Designing an antibody Fv against a Companilactobacillus futsaii protein

The target is the NAD(P)-binding domain-containing protein from Companilactobacillus futsaii.

Target sequence (residues unprefixed): MQELHLKRLIFMVAMGIYNEIPASVCVQDNVDNNPAQIHNLRAAKVIEASSLDYTFLRPGFLIPGPDSVVITHRGENVSGNTTTISSVGAVAVQLVTGNLQASRDSFGLNQPTTKKI

Starting Fv (heavy chain H: and light chain L:, each numbered sequentially): VH: EVQLQESGPSLVKPSQTLSLTCSVTGDSILKYALSWIRKFPGNKLEYMGYIDHKGNTGYHPSLKSRISITRDTSKNQYYLQLNSVTTEDTATYYCARFLSDYWGQGTSVTVSS VL: DIVLTQSPATLSVTPGDSVSLSCRASQSILDFLHWYQQKSHESPRLLIKYASTLVSGIPSRFSGSGSGTDFTLSINSVETEDFGMYFCQQWYSDYGTFGGGTKLEIK

The two are predicted to dock like this:
């Protein structure tokens, strides 16, 4: 079978659709804890079932700030509660231009912590 | 350790408002979404609606015009209000944490004149 | 409106039998289907999330399968504690809807 040229889709959902928010952040927003998250999971599942070459962006609470981000993948806990708007834009540009490879992948996007643990 | 308990009147007259309380012990209601579910005679379940940890609500469309789900975080309680009840609202009412095993024991409500 | 039709309405079995309970949706709901058990005088108990994910603490003799419109709850070797009502619930829409239930009873 021959691969077709797949349309590229970068789609914003929210952190928590995989229950990946740890108790140290905002576990209440995990999709199994909050029915208000179900539409984000539904959208993700519809896109996952398609032939689209997608990447999901899963930010936390959006705030202004510098282009500085920690990227986590599906299967990893998210690292914080907030995400800068500029970092979402920068990651989106890198995905569209091909400077960041993420075929059929899902990125949690959060600010780097300023606290040492 | 987390316990939910429904309370309220067992008998309500038609056209009145049914008001129920869900009291939570063992954890803060600020952490969870809460559902109201009822079981009719004949073992039929109906999901009535929810309130999330931010206070946002979602209601079953058939109830939307007469249901209200609220909370009081200082009392660690949730409330169900169902206006203009009829005998068809006779049921056992449960409060439950969304998508979990944390359910109250249920409270039986009869709507009768 | 999404309607869930459960069949059979009643299923009579002997402990040790393996059984399958059906839930059919009036439209595709992907895998947004959950299964509950309710025994007499008890509150409902969540068994299966998202069609096939077994809830922690539920015995492995329970399993779920299906997607779209046709869903099955299977019990491999029914135990006496398993008798009671079984309900499916969809969460594809913004308001969960329950099926009419299947009563699993001793033969």
């Amino acid at each position: 079978m021959q691969e077709l040229h797949l349309k590229r889709l970068i789609f914003m959902v929210a952190m928590g659709i995989y229950n990946e928010i740890p108790a140290s952040v905002c576990v209440q927003d995990n999709v199994d804890n909050n029915p208000a998250q179900i539409h984000n999971l539904r959208a993700a599942k519809v896109i996952e079932a398609s032939s689209l070459d997608y990447t999901f962006l899963r930010p936390g609470f959006l705030i202004p700030g510098p282009d500085s981000v920690v990227i986590t993948h599906r299967g990893e806990n998210v690292s914080g509660n907030t995400t800068t708007i500029s970092s979402v834009g920068a990651v989106a540009v890198q995905l569209v231009t091909g400077n960041l490879q993420a075929s059929r992948d899902s990125f949690g996007l959060n600010q780097p912590t300023t606290k040492k643990i | 350790e987390v316990q939910l308990q429904e309370s309220g009147p067992s008998l309500v007259k038609p056209s009145q408002t049914l008001s129920l309380t869900c009291s939570v012990t063992g954890d803060s209601i600020l952490k969870y979404a809460l559902s109201w579910i009822r079981k009719f005679p004949g073992n039929k379940l109906e999901y009535m609606g929810y309130i999330d940890h931010k206070g946002n609500t979602g209601y079953h469309p058939s109830l939307k015009s007469r249901i209200s789900i609220t909370r009081d975080t200082s009392k660690n309680q949730y409330y169900l209000q169902l206006n203009s009840v009829t005998t068809e609202d006779t049921a056992t009412y449960y409060c439950a944490r969304f998508l979990s095993d944390y359910w109250g024991q249920g409270t039986s409500v009869t709507v009768s004149s | 409106d999404i309607v869930l039709t459960q069949s059979p309405a009643t299923l009579s079995v002997t402990p040790g039998d393996s059984v399958s309970l059906s839930c059919r949706a009036s439209q595709s709901i992907l895998d947004f289907l959950h299964w509950y058990q309710q025994k007499s005088h008890e509150s409902p108990r969540l068994l299966i999330k998202y069609a096939s994910t077994l809830v922690s603490g539920i015995p492995s003799r329970f399993s779920g399968s299906g997607s779209g419109t046709d869903f099955t709850l299977s019990i491999n070797s029914v135990e006496t504690e398993d008798f009671g009502m079984y309900f499916c619930q969809q969460w594809y829409s913004d308001y969960g809807t329950f099926g009419g239930g299947t009563k699993l009873e001793i033969k």

All structures and binding outcomes here come from computation, and none is measured.

1. Problem: The H:Y50S+L:D31E variant and the starting design, the first parent sequence, are predicted to bind about equally. True or false? Solution: False; the variant is predicted to bind worse. The H:Y50 ring rests on target P35, a contact the small serine cannot keep. L:E31 preserves the salt bridge to target K45 and adds packing there, so the missing ring is the likelier cause. The parent sequence stays.

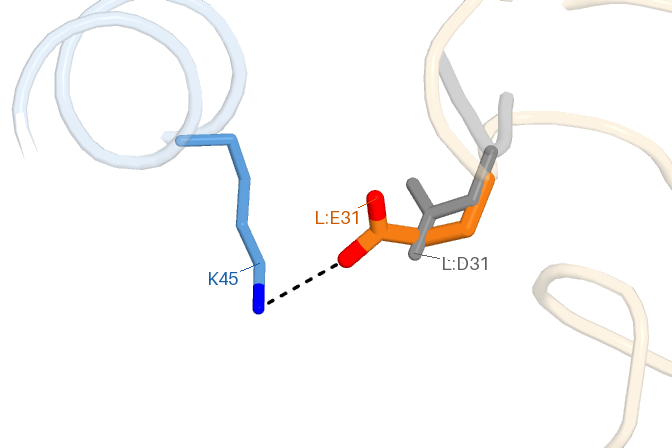
L:D31E beside target K45, with the old side chain gray, the new one orange and target residues blue. Here and below, any dashes link polar atoms that lie close in one sampled model; only those that persist from model to model count as bonds in the text.

2. Problem: Which word fits the predicted binding of H:L30F+H:D52G+L:F32Y+L:D94Q, stronger or weaker? Solution: Weaker, by a wide margin. In the parent sequence, L:F32 lies against target I38, L41, R42 and K45, while L:D94 pairs with R42, H:D52 meets N34 and H:L30 grazes Q28. The variant cannot be placed reliably on the target, so its contacts cannot show which swap does the harm. All four are dropped.

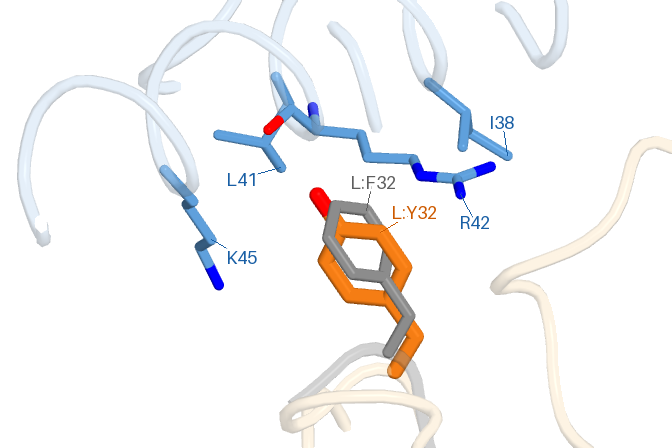
L:F32Y with target I38, L41, R42 and K45.

3. Problem: Gain, loss or no change in predicted binding from H:Y50F+H:F98L? Solution: Loss, so neither is kept. H:F50 still covers target P35. However, H:F98 spans target D32, N33, N34, P35 and I38, whereas leucine only brushes D32, suggesting that this patch needs a broad ring. Elsewhere, H:Y32 picks up target N33, and L:D94 trades its R42 salt bridge for a hydrogen bond to H39.

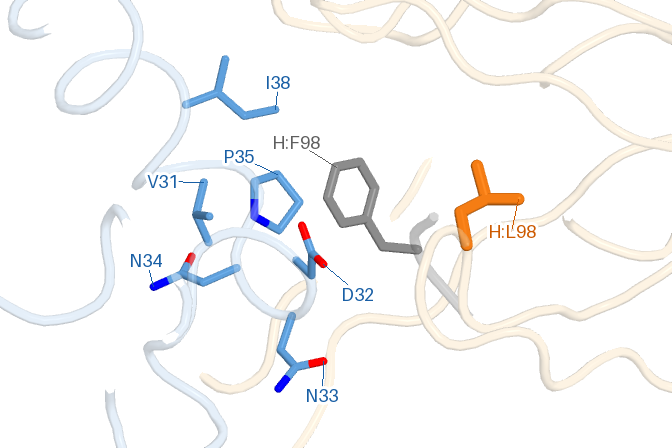
H:F98L with target D32, N33, N34, P35 and I38.

4. Problem: Is modelled binding better after H:H53Q+L:Y50V, or not? Solution: It is far worse. H:Q53 gives up histidine's hydrogen bond to target D29 but bonds to the backbone of Q28 and N33. L:V50, short and nonpolar, loses both tyrosine's hydrogen bond to target D32 and its contact with L41. H:L99 also leaves D32, so poorer coverage of that aspartate may contribute. The parent sequence stands.

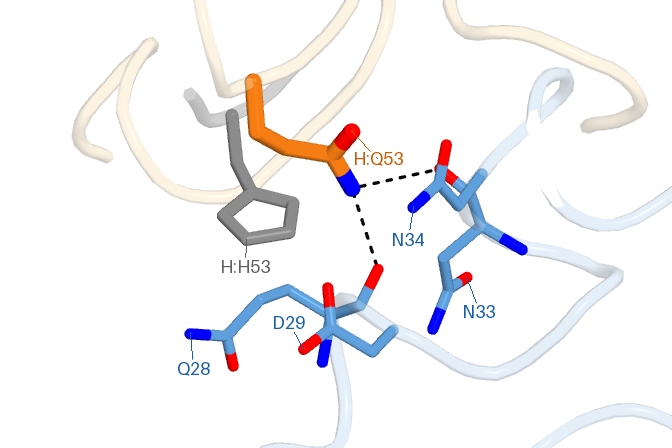
H:H53Q with target Q28, D29, N33 and N34.

5. Problem: Does H:L34W+H:K54E+H:G58N+L:S93G gain or lose predicted affinity? Solution: Neither; it is about unchanged, and the swaps are not adopted. Reversing the charge of H:K54 removes its salt bridge to target D29, which suggests that this pair is dispensable. H:34 and H:58 make no lasting target contact before or after, and L:93 only skims target R42. H:F98 sheds some packing while H:Y32 and H:H53 gain some.

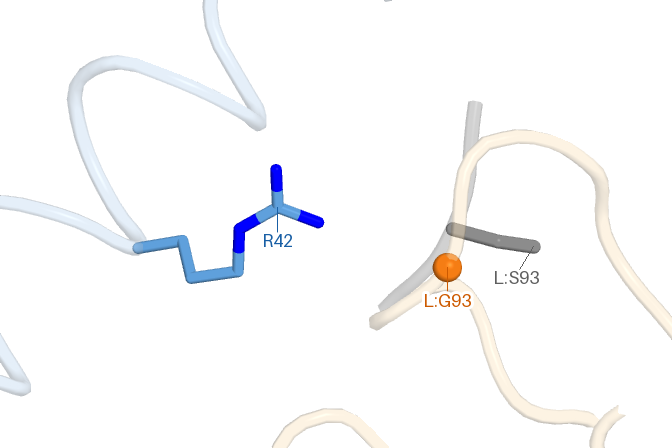
L:S93G beside target R42.

6. Problem: How is L:L30I+L:F32L+L:Y50I+L:Y92E expected to bind compared with the parent sequence? Solution: More weakly, so it is set aside. L:I30 keeps target K45, and L:E92 keeps the packing and backbone hydrogen bond to R42. L:L32, though, no longer reaches target I38, and L:I50 cannot hydrogen-bond to D32, merely grazing L41 and K45. Losing the rings at L:32 and L:50 plausibly explains the result.

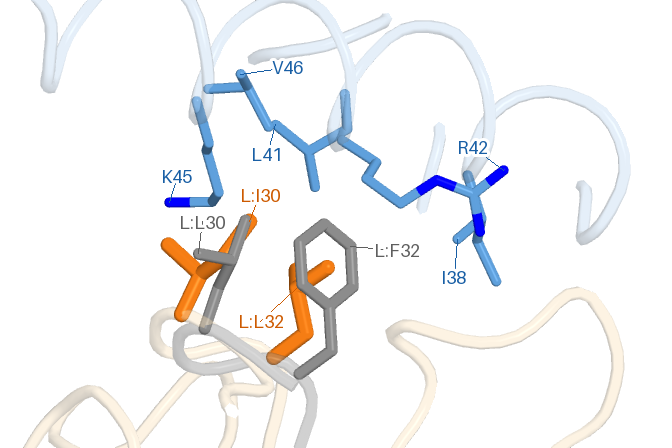
L:F32L and L:L30I with target I38, L41, R42, K45 and V46.

7. Problem: H:D52N+H:H53Y and the parent sequence have about equal predicted affinity. True or false? Solution: False; the variant is predicted to bind better and becomes the parent sequence. H:D52 simply rests against target N34, whereas asparagine, whose amide can both donate and accept, adds a hydrogen bond. H:Y53 retains the target Q28 contact and D29 hydrogen bond, and its larger ring also leans on D29. Either swap or both could be responsible.

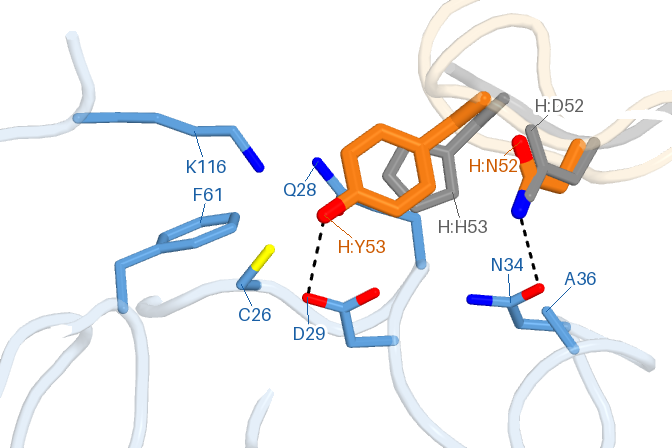
H:H53Y and H:D52N with target residues including Q28, D29 and N34.

8. Problem: Stronger or weaker: which describes computed binding with H:Y53H+H:G58N? Solution: Weaker, so both are discarded. Histidine keeps tyrosine's contacts with target Q28 and D29 and adds N34, while H:58 stays off the target. Elsewhere, H:N52 loses packing on target N34, H:F98 loses N33, and the L:D94 salt bridge to R42 opens. Since H:G58N is tolerated in round 5, removing tyrosine is the likelier cause.

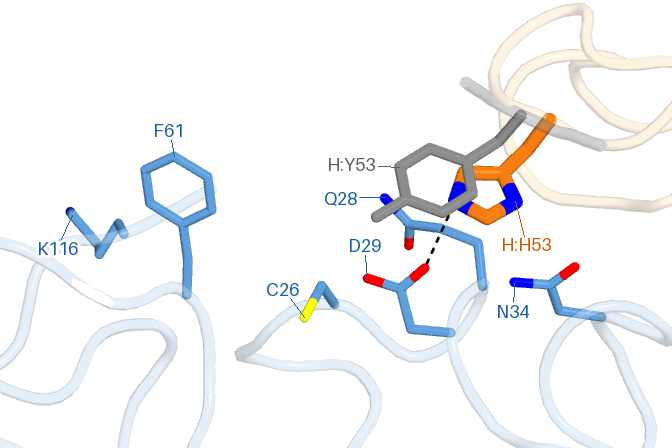
H:Y53H with target residues including Q28, D29 and N34.

9. Problem: Does the prediction show a gain, a loss or no change from H:F98W+L:W91I? Solution: A loss. H:W98 keeps target D32, N33 and P35, adds N34 and I38, and hydrogen-bonds to the V31 backbone. But L:I91 holds only target I38, where tryptophan also covers P35, and L:Y50 loses its bond to D32. The extra contacts apparently fail to repay these losses, and the parent sequence remains.

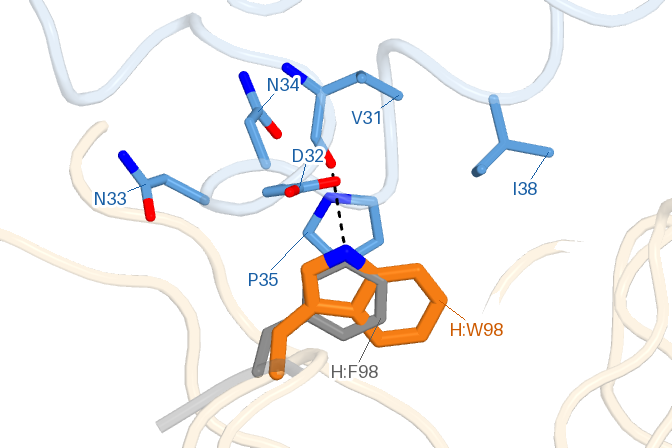
H:F98W with target V31 through P35 and I38.

10. Problem: Is predicted binding better after H:K54R+L:D94Q, or not? Solution: Not better; it is about the same. H:K54 touches target F61 in this parent sequence, and arginine finds no lasting partner. Neutral L:Q94 gives up the salt bridge to target R42 and only brushes H39. Neither original contact seems essential, perhaps because water competes well for exposed charged groups. Neither swap is retained.

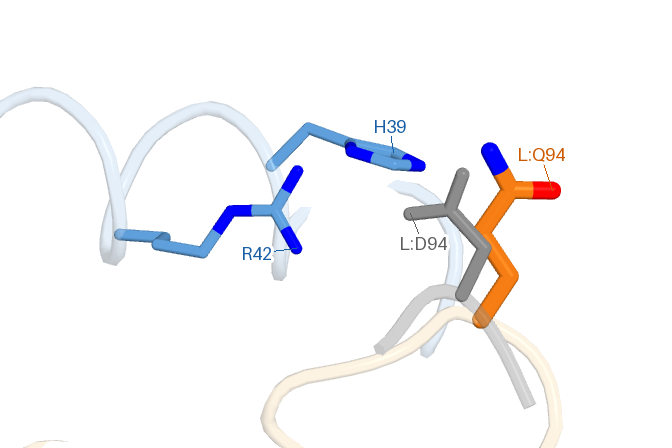
L:D94Q with target H39 and R42.

11. Problem: Is H:K31L+H:Y53V+H:K54I+L:Y50I expected to gain or lose affinity? Solution: It is expected to lose a great deal and is dropped. In the parent sequence, H:K31 skims target Q28, H:K54 meets F61, and H:Y53 and L:Y50 hydrogen-bond to D29 and D32 respectively. Aliphatic side chains cannot make those bonds. That is a possible explanation only, since the variant has no dependable modelled position.

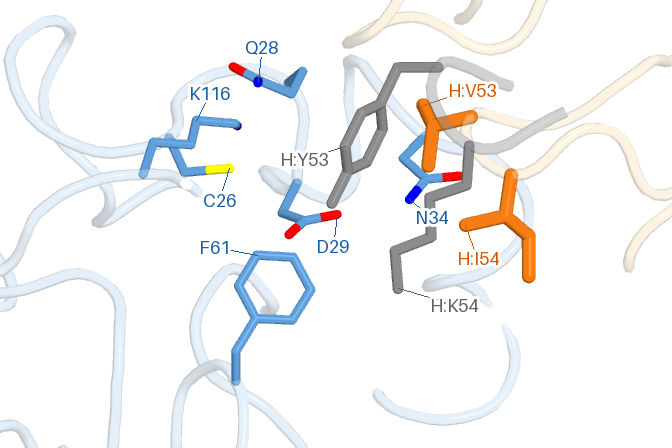
H:Y53V and H:K54I, with the variant overlaid on the earlier design's pose, near target Q28, D29 and F61.

12. Problem: How does modelled binding of H:N52Y+L:L30N+L:Y50F+L:Y92F compare with that of the parent sequence? Solution: It is far weaker, so nothing carries forward. H:Y52 still bonds to target N34 and adds D29, and L:F92 keeps its hold on R42. L:F50 stays on target L41 but lacks the hydroxyl that bonds to D32, while polar L:N30 almost leaves K45. H:A33, H:L99 and L:W91 also lose contacts, so the damage may be spread widely.

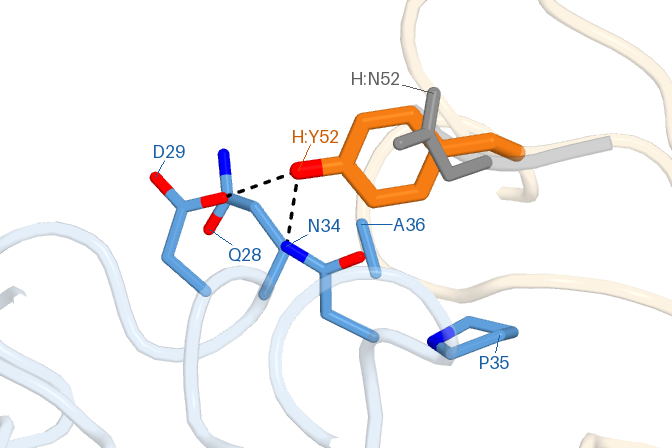
H:N52Y with target Q28, D29, N34, P35 and A36.

13. Problem: H:N52D+H:Y53H+H:K54E+L:S93G is predicted to bind about as well as the parent sequence. True or false? Solution: False; it is predicted to bind worse and is not kept. H:D52 loses the hydrogen bond to target N34, H:H53 loses packing on D29, and H:E54 leaves F61. L:93 still grazes target R42, while L:W91 loses P35 and L:D94 its salt bridge. With H:K54E and L:S93G tolerated in round 5, undoing round 7 probably matters most.

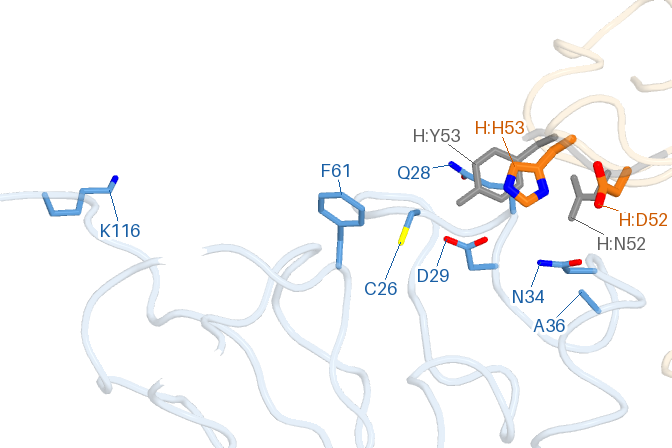
H:Y53H and H:N52D with target residues including Q28, D29 and N34.

14. Problem: Is stronger or weaker the word for predicted binding with H:D101N+L:Y50H? Solution: Stronger, and this is the new parent sequence. L:H50 keeps the hydrogen bond to target D32 and now packs there instead of on L41. H:101 makes no steady contact either way, though removing its charge might suit the acidic target patch. H:Y53 gains target C26, and H:A33 loses a backbone bond to N33. This round cannot separate the two swaps.

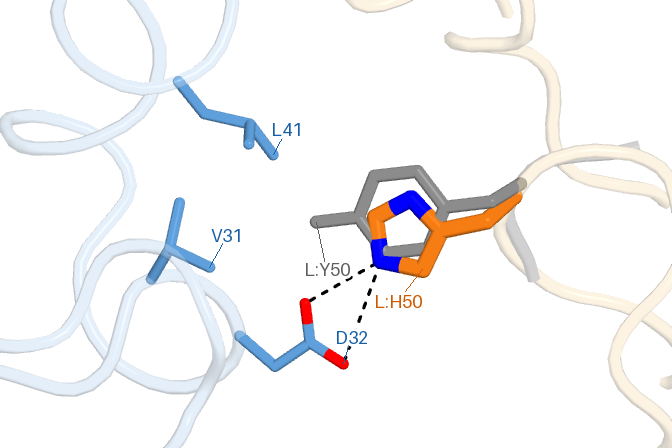
L:Y50H with target V31, D32 and L41.

15. Problem: Gain, loss or no change in computed affinity from H:N52D+H:Y53H+L:H50Y+L:S93G? Solution: A large loss, leaving the parent sequence in place. H:D52 forfeits the hydrogen bond to target N34, H:H53 falls short of C26, and L:Y50 shifts its packing from D32 back to L41 while still bonding to D32. L:G93 gains a backbone bond to target R42. Reversing three adopted swaps together appears costly, even with H:N101 retained.

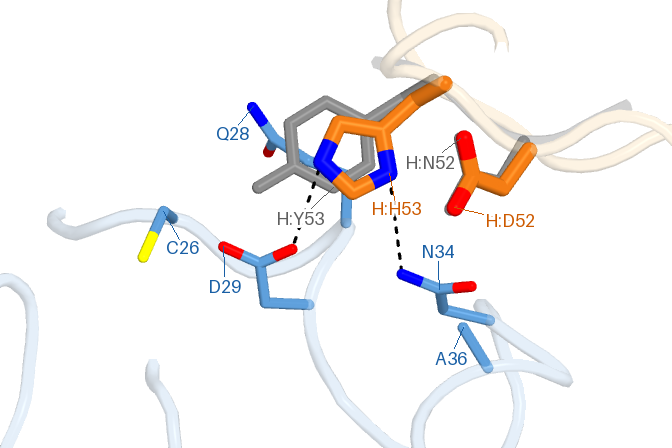
H:Y53H and H:N52D with target C26, Q28, D29, N34 and A36.

16. Problem: Is binding expected to be better after H:A33Q+L:L30E, or not? Solution: It is expected to be far worse, and both swaps are rejected. Small H:A33 sits against target P35, where glutamine may not fit. L:L30 lies along target K45, and offering that lysine an opposite charge does not rescue the pair. No trustworthy complex emerges for the variant, so crowding remains an inference.

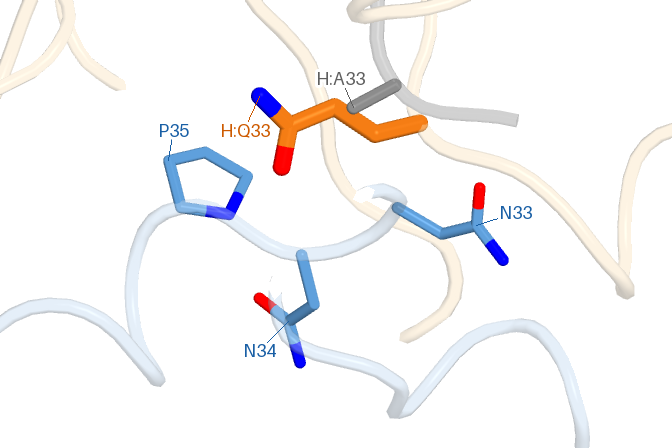
H:A33Q with target N33, N34 and P35.

17. Problem: Does H:L30S+H:N52D+H:L99P+L:F32Y gain or lose modelled affinity? Solution: It loses heavily and is discarded. L:Y32 keeps only target L41, giving up I38, R42 and K45, perhaps because the added hydroxyl fits poorly there. H:P99 scarcely reaches target D32, where leucine packs, and H:S30 loses a faint Q28 contact. H:D52 keeps the target N34 hydrogen bond this time, and H:K54 regains its D29 salt bridge, so lost packing looks the likelier cause.

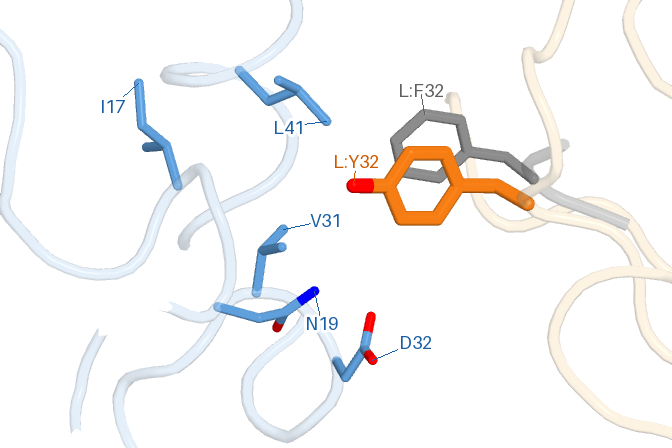
L:F32Y, with the old binder overlaid on the new pose, near target I17, N19, V31, D32 and L41.

18. Problem: How is H:Y32R+H:L34R+L:L30F+L:Y92F predicted to bind relative to the parent sequence? Solution: More tightly, and all four swaps are kept. H:Y32 has no steady partner, but the long arginine lies against target N33 and hydrogen-bonds to it and to the D32 backbone. L:F30 extends leucine's target K45 contact to nonpolar V46 and A49. H:34 stays off the target, L:F92 preserves the R42 contacts, and H:A33 regains its backbone bond to N33. H:R32 and L:F30 are plausible contributors, though neither is tested alone.

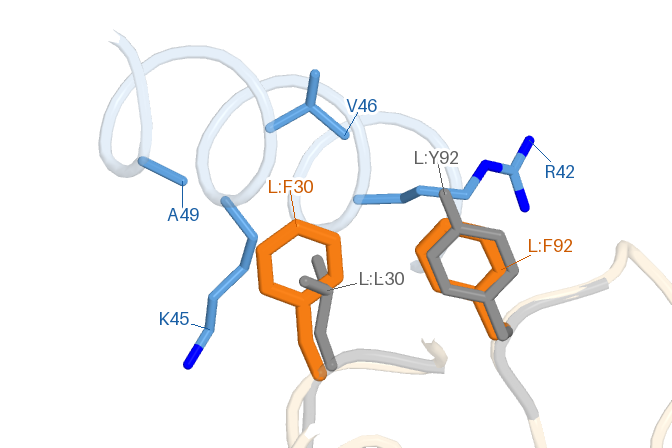
L:L30F and L:Y92F with target R42, K45, V46 and A49.

The best design carries H:Y32R+H:L34R+H:D52N+H:H53Y+H:D101N+L:L30F+L:Y50H+L:Y92F from rounds 7, 14 and 18. It is predicted to bind far better than the start, with a confidently modelled interface.

Final sequence: VH: EVQLQESGPSLVKPSQTLSLTCSVTGDSILKRARSWIRKFPGNKLEYMGYINYKGNTGYHPSLKSRISITRDTSKNQYYLQLNSVTTEDTATYYCARFLSNYWGQGTSVTVSS VL: DIVLTQSPATLSVTPGDSVSLSCRASQSIFDFLHWYQQKSHESPRLLIKHASTLVSGIPSRFSGSGSGTDFTLSINSVETEDFGMYFCQQWFSDYGTFGGGTKLEIK

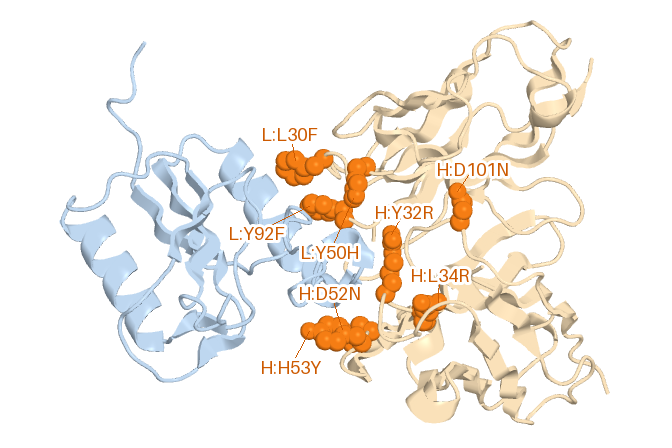
The whole final complex, with the target pale blue, the binder pale orange and side chains that differ from the start as orange spheres.

The predictions favor a binder that matches two parts of the target's mostly helical stretch from Q28 to A49. The polar part, Q28 to N34, suits hydrogen-bond donors: tyrosine at H:53 for D29, asparagine at H:52 for N34, arginine at H:32 for N33 and the D32 backbone, and histidine at L:50 for D32. L:K49 adds a salt bridge to target D32, and H:L99 packs beside it.

From target P35 onward, the predictions favor aromatic rings. H:Y50, H:F98 and L:W91 gather around P35 with small H:A33, while L:F32 covers I38, L41, R42 and K45, and L:F30 reaches V46 and A49. L:92 bonds to target R42 through its backbone, so several side chains preserve that link. L:D31 and L:D94 pair with target K45 and R42, although the L:D94 bridge, like the contacts of H:K54, appears expendable.

The changes to avoid are those seen in variants with weaker predicted binding: removing the donor at L:50, replacing phenylalanine at L:32 or H:98, stripping the rings from H:50 or L:91, enlarging H:A33, and undoing the H:N52 and H:Y53 pair. Every round combines swaps, so each of these single-position preferences is an inference.